# Editing a nanobody against a DUF1499 protein

The target was a DUF1499 domain-containing protein from Halobacteriovorax, possibly just one domain of it: MKNLLLILLTATLVTSCIDTTEPMGLGISVKKLGKVSGFALKECYEKNCVNSQREITDEKQFIEPIKIVATKDIAYEKIMKIILKEEGINIANSTSNYIRAKQVLYGKLVTDIEFFFGQNKKVQMRAEMRGVPYDLGNSRRVLESIRFKFHQNDY

The starting binder was a nanobody of 121 residues: QVQLVETGGGSVQAGDSLTLSCAASERISSFYAIGWYRQVPGKEREPVAALNLKKGKTNYADSVEGRFTISRDNAKNTMYLRMSSLKPEDTAVYYCAAAKTYDSEDDFDYWGQGTQVTVSS

Folding the sequences together gives this model.
Amino acid sequence: MKNLLLILLTATLVTSCIDTTEPMGLGISVKKLGKVSGFALKECYEKNCVNSQREITDEKQFIEPIKIVATKDIAYEKIMKIILKEEGINIANSTSNYIRAKQVLYGKLVTDIEFFFGQNKKVQMRAEMRGVPYDLGNSRRVLESIRFKFHQNDY
Amino acid sequence: QVQLVETGGGSVQAGDSLTLSCAASERISSFYAIGWYRQVPGKEREPVAALNLKKGKTNYADSVEGRFTISRDNAKNTMYLRMSSLKPEDTAVYYCAAAKTYDSEDDFDYWGQGTQVTVSS
């Protein structure tokens, strides 16, 4: 099956003002995403970014993580199923404890979405729209939507 | 080219304390992060503790929280893992690790050779 994400990476979003290290000037190189130090997602680059591992007092960029109800493996599969059902969101990379997806809005705005299945029965989350400081709250809304769906029909 | 050398491993009894040391060939104050991992034969290497040197934030695996402490001494160019209330399940090869820059996709860029810790019941 062809990976829709690959098509979206090459075609859909040019942010005219930020980072040109990826095809189409999408604002963030792949080298700056993924978990860091075994315990942490990457820090926020743009002001629109939200990250569950920021200080809770950073109200603009902090977001509550997803709490694991059953097991880490069940949480992983559940998040994967949610993402695969979402229009405009496609898997970019995944490992046994990490998922990166991309959301494309209006055919051109790319938000990178990350989940790290870490310690303390939490799924850490990060989202950031490429190449702009302000995204009208989109990064927060996409993660809050996924968290809401995750907790629907909790065991 | 960063070199890391662990010392301080050994055999101890359950409930004992042990401190691992890791000497670095470069100034650790310039690193982005330092950490400790452990590996039991036949299992994946797992993170034990990490210290983000830019933010001063520590993280611990759930299994060691409250018992282990990561630290460093910049003057001695050495990082430490203080392990207290050791349990038989802490038996593993322990590795120190360092990330020099933020932008690595790997957890850490440089690794020590490992030191064995054995905890008898």
């Amino acid at each position: 099956m062809k990976n829709l994400l690959l098509i979206l990476l090459t075609a859909t979003l040019v942010t005219s003002c930020i980072d040109t290290t990826e095809p189409m000037g999408l604002g963030i190189s792949v080298k700056k995403l993924g978990k860091v130090s075994g315990f942490a997602l990457k820090e926020c680059y743009e002001k629109n970014c939200v990250n569950s591992q920021r200080e809770i007092t950073d109200e603009k960029q902090f977001i509550e993580p997803i709490k694991i109800v059953a097991t880490k493996d069940i949480a992983y599969e559940k998040i994967m199923k949610i993402i695969l059902k979402e229009e405009g969101i496609n898997i970019a990379n995944s490992t046994s404890n990490y998922i990166r997806a991309k959301q494309v809005l209006y055919g051109k705005l790319v938000t990178d979405i990350e989940f790290f299945f870490g310690q303390n029965k939490k799924v850490q989350m990060r989202a950031e729209m490429r190449g702009v400081p302000y995204d009208l709250g989109n990064s927060r809304r996409v993660l809050e939507s996924i968290r809401f769906k995750f907790h629907q029909n909790d065991y | 080219q960063v070199q890391l050398v662990e010392t301080g491993g050994g055999s101890v009894q359950a409930g004992d304390s042990l401190t691992l040391s890791c000497a670095a060939s470069e100034r650790i104050s310039s690193f982005y992060a330092i950490g400790w991992y452990r590996q039991v034969p036949g299992k994946e290497r797992e993170p034990v503790a990490a210290l983000n040197l830019k933010k001063g934030k520590t993280n611990y695996a759930d299994s060691v929280e409250g018992r282990f402490t990561i630290s460093r001494d910049n003057a001695k160019n050495t990082m430490y893992l203080r392990m207290s209330s050791l349990k038989p399940e802490d038996t593993a090869v322990y590795y120190c690790a360092a990330a020099k820059t933020y932008d690595s996709e790997d957890d850490f860029d440089y690794w020590g050779q490992g030191t064995q810790v054995t905890v008898s019941s």

The site consisted mostly of target loops, centred on Lys35 through Glu43 and flanked by Lys31 in a helix and Gln119 in a strand. Residues are numbered sequentially along each chain, not by an antibody scheme. Every structure and change in binding here came from a computer prediction, with nothing measured. A script chose the edits, always in the binder, and applied each set to the running best.

## CDR2 and CDR3 along the central loop

Step 1 changed asparagine 59 to tyrosine in CDR2 and phenylalanine 108 to tyrosine in CDR3. The old residues lay against the target's Phe39 and Ser37, respectively. The predicted effect on binding was favorable, and both edits entered the running best. Tyr59 reached the target's Ala40 as well as Phe39, Tyr108 stayed on Ser37, and binder Asp103 gained a salt bridge to target Lys32. A ring probably covered the nonpolar patch better than a small amide, though neither edit was tested alone.

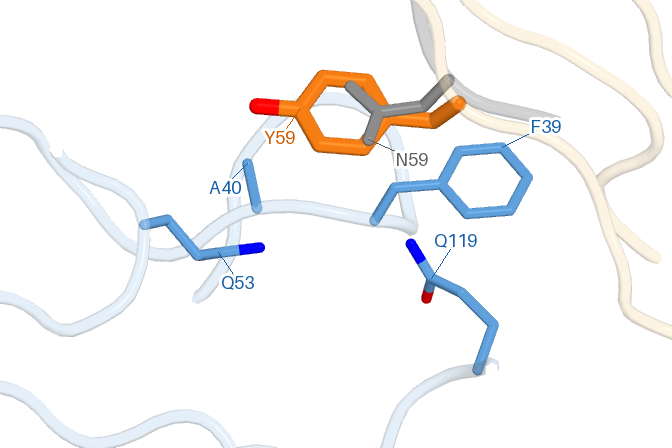
Asparagine 59 to tyrosine near target Phe39 and Ala40, with the old side chain gray, the new one orange and target residues blue. These views use one predicted model apiece and draw its polar contacts as dashes; the text goes by what most predictions agree on, which may be fewer bonds.

Step 2 changed alanine 50 to isoleucine, tyrosine 102 to lysine, aspartate 103 to tyrosine and tyrosine 108 to arginine. On the target, Ala50 had touched Phe39, Asp103 had paired with Lys32, and Tyr108 had met Ser37. Tyr102 had rested on Lys42, Glu43 and Tyr45, hydrogen bonding to the first two. Predicted binding was greatly diminished, and the binder could not be placed reliably. Adding positive charges and removing an acid may have suited this lysine-rich surface poorly.

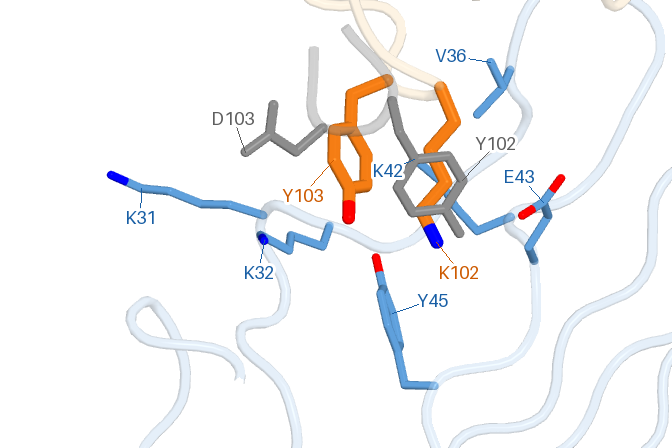
Tyrosine 102 to lysine and aspartate 103 to tyrosine, overlaid on the earlier pose near target Lys32, Lys42, Glu43 and Tyr45.

## CDR1 and its partners

Step 3 changed tyrosine 32 to arginine in CDR1 and aspartate 103 to methionine. Tyr32 had only grazed the target's Val36 and Glu43, while Asp103 held the salt bridge to Lys32. The model suggested far lower affinity and found no dependable pose. The charge shifted toward positive again, a possible liability near the target's lysines.

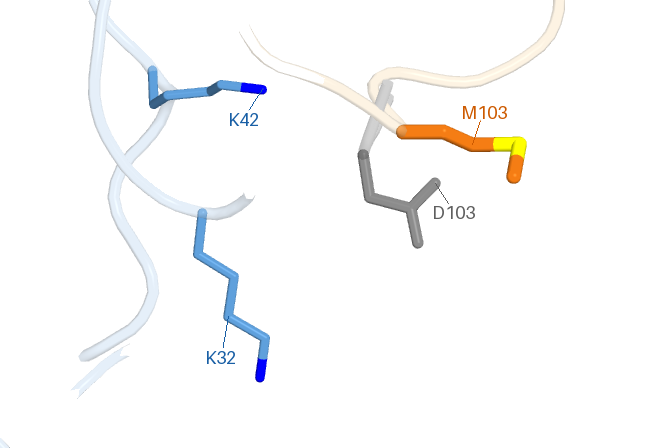
Aspartate 103 to methionine, with target Lys32 and Lys42.

Step 4 changed tyrosine 32 to glutamine and tyrosine 102 to leucine, replacing the ring that brushed target Val36 and the one lying across target Lys42, Glu43 and Tyr45. The computed effect was severely detrimental, leaving the pose uncertain. Leucine lacks tyrosine's flat face and hydroxyl, which may have mattered, although Gln32 could have contributed.

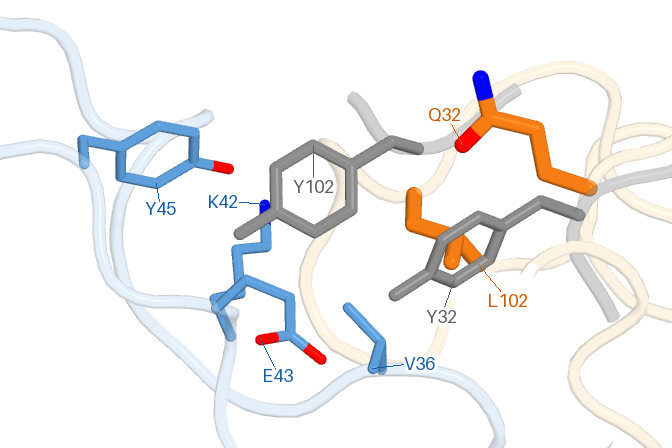
Tyrosine 102 to leucine and tyrosine 32 to glutamine, near target Val36, Lys42, Glu43 and Tyr45.

Step 5 changed tyrosine 32 to methionine and tyrosine 59 to phenylalanine. The former sat at the fringe of the interface, the latter on the target's Phe39 and Ala40. Modelled binding was diminished. Phe59 kept both partners, but Met32 made no lasting contact, and binder Tyr102 lost its packing and hydrogen bond with target Glu43. Tyr32 might therefore have helped position CDR3.

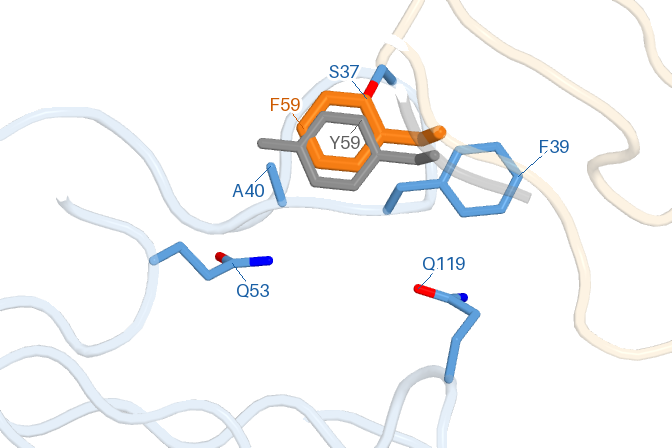
Tyrosine 59 to phenylalanine, beside target Phe39 and Ala40.

## CDR3 beside Lys31 and Lys32

Step 6 changed asparagine 52 to aspartate, alanine 99 to leucine, aspartate 103 to phenylalanine and aspartate 106 to asparagine. Asn52 had skimmed the target's Glu43 and Asp103 had paired with its Lys32; the other two had no regular partner. The model suggested higher affinity, and all four edits joined the running best. Phe103 lay against target Lys31, Lys32 and Tyr45, Leu99 just reached Val36, and binder Tyr102 traded Tyr45 for Val36. Asp52 and Asn106 made no stable contact. Extra nonpolar packing, including against the lysines' carbon chains, may have outweighed the lost salt bridge, but the credit could not be divided.

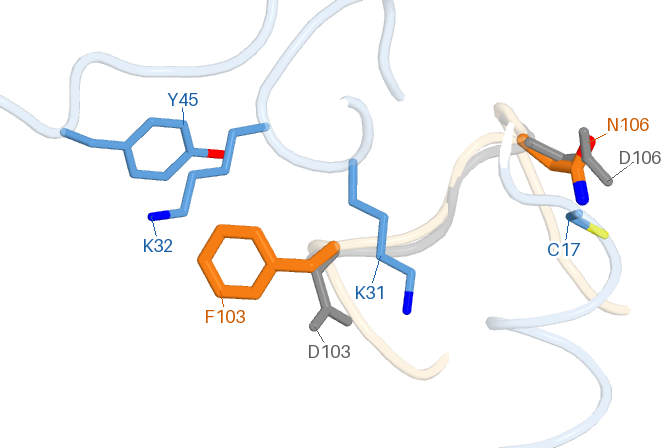
Aspartate 103 to phenylalanine and aspartate 106 to asparagine, with the old binder overlaid on the new pose near target Lys31, Lys32 and Tyr45.

Step 7 changed tyrosine 32 to asparagine and phenylalanine 103 to alanine. Tyr32 now had no consistent target contact, while Phe103 covered the target's Lys31, Lys32 and Tyr45. The predicted effect was detrimental. Asn32 stayed clear of the target, and Ala103 only brushed its Lys31 and Lys42. Either lost packing or a disturbed CDR1 could have been responsible.

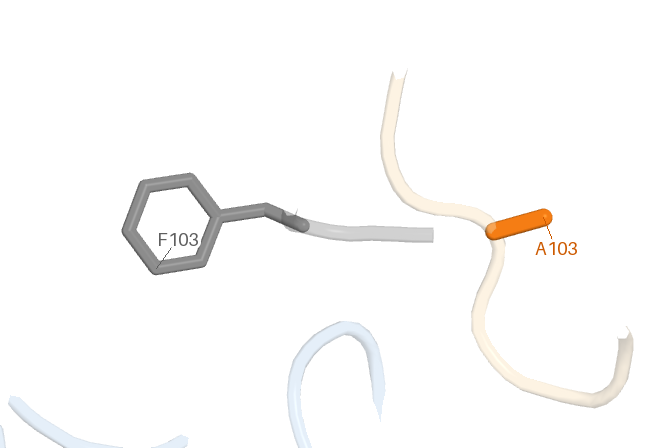
Phenylalanine 103 to alanine, with the old binder overlaid on the new pose and no target residue near enough to draw.

## The surface from Val36 to Tyr45

Step 8 changed tyrosine 59 to leucine, tyrosine 102 to aspartate, asparagine 106 to leucine and aspartate 107 to asparagine. On the target, Tyr59 had covered Phe39 and Ala40, and Tyr102 had touched Val36 and Lys42 while bonding to the Glu43 backbone. Asp107 had met Ser37 and bonded to the Gly38 backbone; Asn106 had no partner. Predicted binding was sharply diminished, with no trustworthy pose. Removing both rings at once plausibly stripped away too much packing.

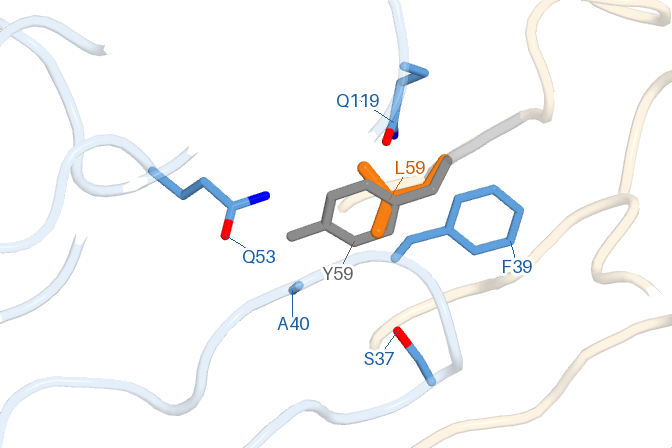
Tyrosine 59 to leucine, overlaid on the earlier pose near target Phe39 and Ala40.

Step 9 changed lysine 57 to proline and tyrosine 102 to histidine. Lys57 had lightly touched the target's Gln53, and Tyr102 had spanned its Val36, Lys42 and Glu43. The model suggested much lower affinity. Pro57 had no partner, and His102 exchanged the old contacts for a hydrogen bond to target Tyr45. The smaller ring apparently could not fill the same role, though proline may also have strained CDR2.

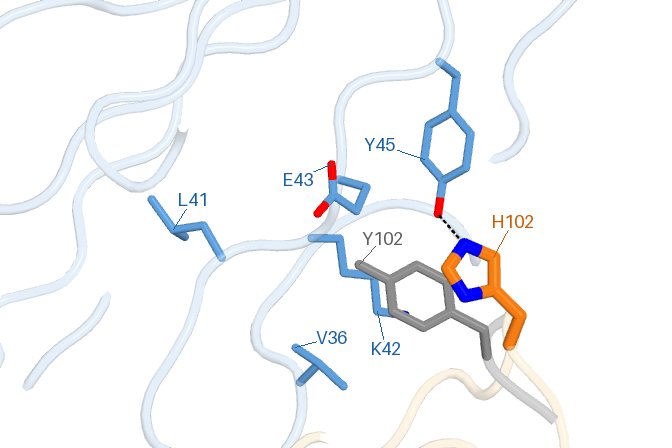
Tyrosine 102 to histidine, among target Val36, Lys42, Glu43 and Tyr45.

Step 10 changed tyrosine 32 to threonine, at a position off the target, and phenylalanine 103 to tyrosine, where the ring met target Lys31, Lys32 and Tyr45. The computed effect was unfavorable. Thr32 touched nothing consistently, and Tyr103 kept Lys32 and Tyr45 but lost Lys31. Binder Tyr102 gained a backbone hydrogen bond to target Lys42 but lost its packing there and its bond to Glu43. Either edit could have nudged CDR3 out of place.

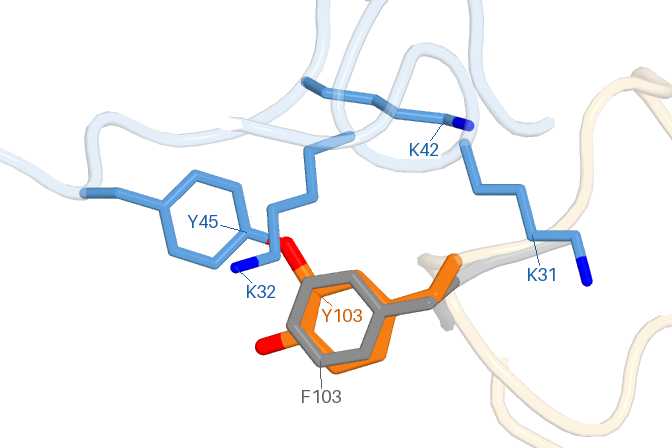
Phenylalanine 103 to tyrosine, beside target Lys31, Lys32 and Tyr45.

Step 11 changed threonine 101 to valine and tyrosine 102 to tryptophan. Thr101 had no regular partner, whereas Tyr102 engaged the target's Val36, Lys42 and Glu43. Modelled binding was greatly diminished. Val101 stayed off the target. Trp102 bonded to target Lys42 through its own backbone and both packed and bonded with Tyr45, which binder Phe103 no longer touched. Like histidine, it had left Val36 and Glu43, suggesting that an aromatic ring alone was not enough.

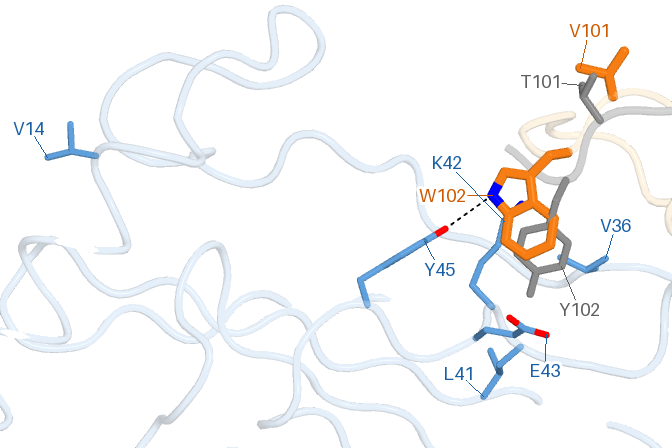
Tyrosine 102 to tryptophan and threonine 101 to valine, near target Val36, Lys42, Glu43 and Tyr45.

## Phe39, Val36 and the Lys31 edge

Step 12 changed tyrosine 59 to asparagine, leucine 99 to alanine, phenylalanine 103 to aspartate and glutamate 105 to aspartate. On the target, Tyr59 had covered Phe39 and Ala40, Leu99 had grazed Val36, Phe103 had met Lys31, Lys32 and Tyr45, and Glu105 had touched Val30 and Lys31. The model suggested lower affinity. Asn59 gained a hydrogen bond to target Gln119 but lost Ala40. Ala99 lost contact, Asp103 only skimmed Lys31 and Lys42, and Asp105 kept just Lys31. Every side chain had shrunk, so reduced packing was a likely cause.

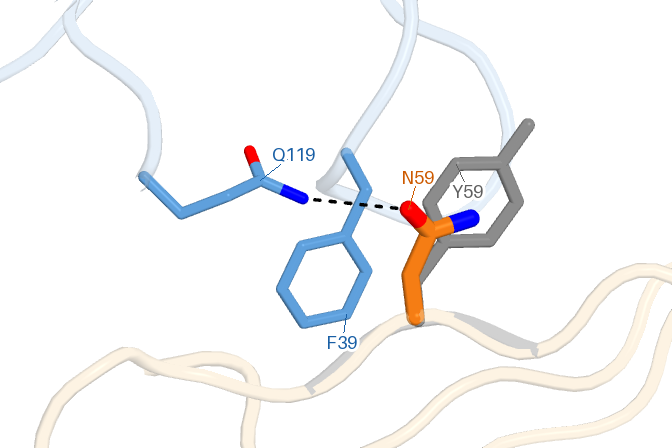
Tyrosine 59 to asparagine near target Phe39 and Gln119, with the old binder overlaid on the new pose.

Step 13 changed alanine 33 to isoleucine in CDR1 and phenylalanine 103 to aspartate. Ala33 had scarcely reached the target's Ser37, while Phe103 lay on its Lys31, Lys32 and Tyr45. The predicted effect was favorable, and both edits passed into the running best. Ile33 packed against target Val36 and Ser37, and the binder's framework residues Pro47 and Ala61 gained contacts with Gly38 and Phe39, respectively. Asp103 only brushed Lys31. Isoleucine filling space beside Val36 seemed the likelier benefit, although it was not tested alone.

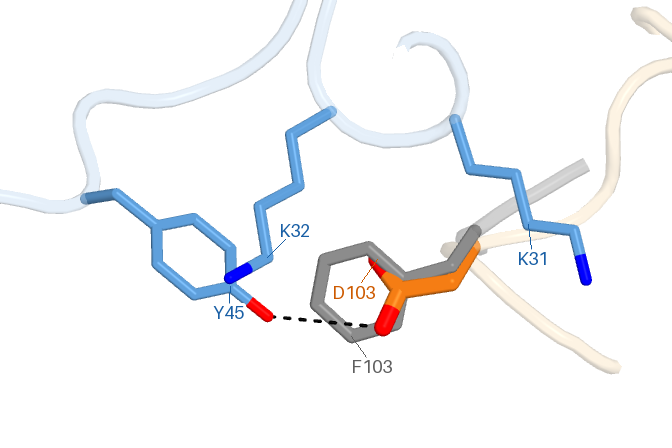
Phenylalanine 103 to aspartate, beside target Lys31, Lys32 and Tyr45.

Step 14 changed leucine 99 to glutamate, tyrosine 102 to valine, aspartate 103 to tryptophan and serine 104 to aspartate. Leu99 and Asp103 had grazed the target's Val36 and Lys31, respectively. Tyr102 had spanned Val36, Lys42 and Glu43, and Ser104's backbone had bonded to Lys42. Predicted binding was severely diminished, and no convincing pose emerged. Valine was probably too short to replace tyrosine, and Glu99 may have put a charge beside nonpolar Val36.

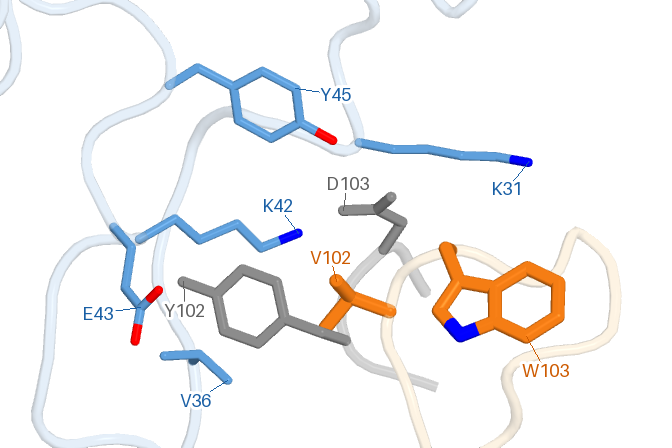
Tyrosine 102 to valine and aspartate 103 to tryptophan, overlaid on the earlier pose near target Lys31, Val36, Lys42 and Glu43.

Step 15 changed isoleucine 33 to alanine, tyrosine 59 to asparagine, glutamate 105 to aspartate and asparagine 106 to aspartate. On the target, Ile33 had touched Val36 and Ser37, Tyr59 had covered Phe39 and Ala40, and Glu105 had met Lys31; Asn106 had no partner. The model suggested lower affinity. Ala33 lost Val36, neither new aspartate held a contact, and Asn59 again swapped Ala40 for a bond to Gln119. As in step 12, that bond apparently could not offset the lost packing.

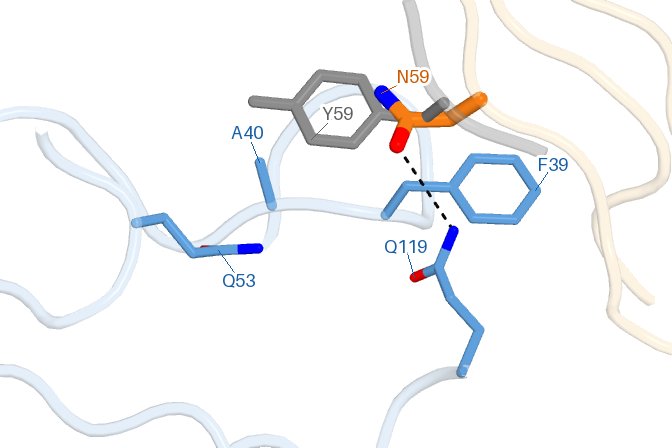
Tyrosine 59 to asparagine, near target Phe39, Ala40 and Gln119.

Step 16 changed aspartate 103 to phenylalanine and glutamate 105 to threonine. Both old residues had touched the target's Lys31, Asp103 only faintly. The predicted effect was about neutral, and the running best stood. Phe103 packed against target Lys31 and Lys32, while Thr105 merely skimmed Val30 and Lys31. The edits may have cancelled out, or this edge may have mattered little.

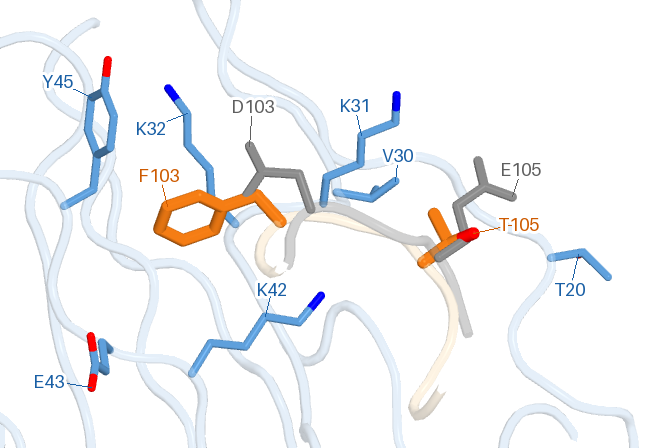
Aspartate 103 to phenylalanine and glutamate 105 to threonine, near target Val30, Lys31 and Lys32.

## The whole interface

The best design overall came from step 13: QVQLVETGGGSVQAGDSLTLSCAASERISSFYIIGWYRQVPGKEREPVAALDLKKGKTYYADSVEGRFTISRDNAKNTMYLRMSSLKPEDTAVYYCAALKTYDSENDYDYWGQGTQVTVSS

It differed from the start by Ile33, Asp52, Tyr59, Leu99, Asn106 and Tyr108. Its predicted binding was far better, though the modelled interface was only moderately confident.

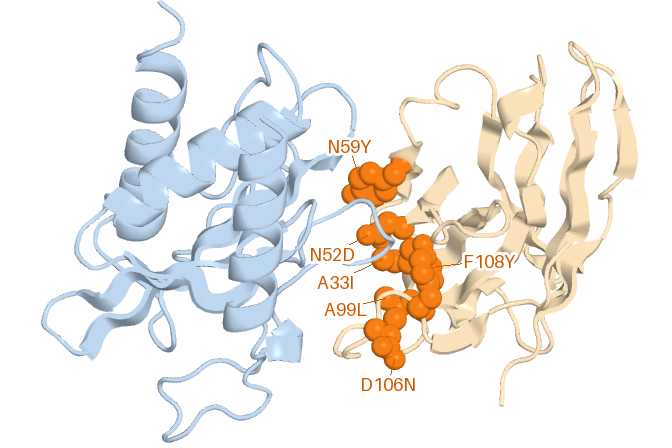
The final complex, with the target pale blue, the binder pale orange and side chains that differ from the start as orange spheres.

The predictions favored covering the target's central loop with sizeable, uncharged side chains: isoleucine at binder position 33 on Val36 and Ser37, tyrosine at 59 on Phe39 and Ala40, and tyrosine at 108 on Ser37. Tyrosine at 102, spanning Val36, Lys42 and Glu43, had the strongest support, since every variant replacing it fared far worse, albeit always with other edits. Around these, the binder kept Lys55's salt bridge to target Glu43, Ser104's backbone bond to Lys42 and Asp62's bond to the Asn120 backbone. Position 103 accepted either aspartate or phenylalanine.

The predictions disfavored shrinking the residues on that loop, adding positive charge near the target's lysines and replacing binder Tyr32, which barely contacted the target yet was never changed without a setback. Because edits always came in groups, each of these preferences remained an inference.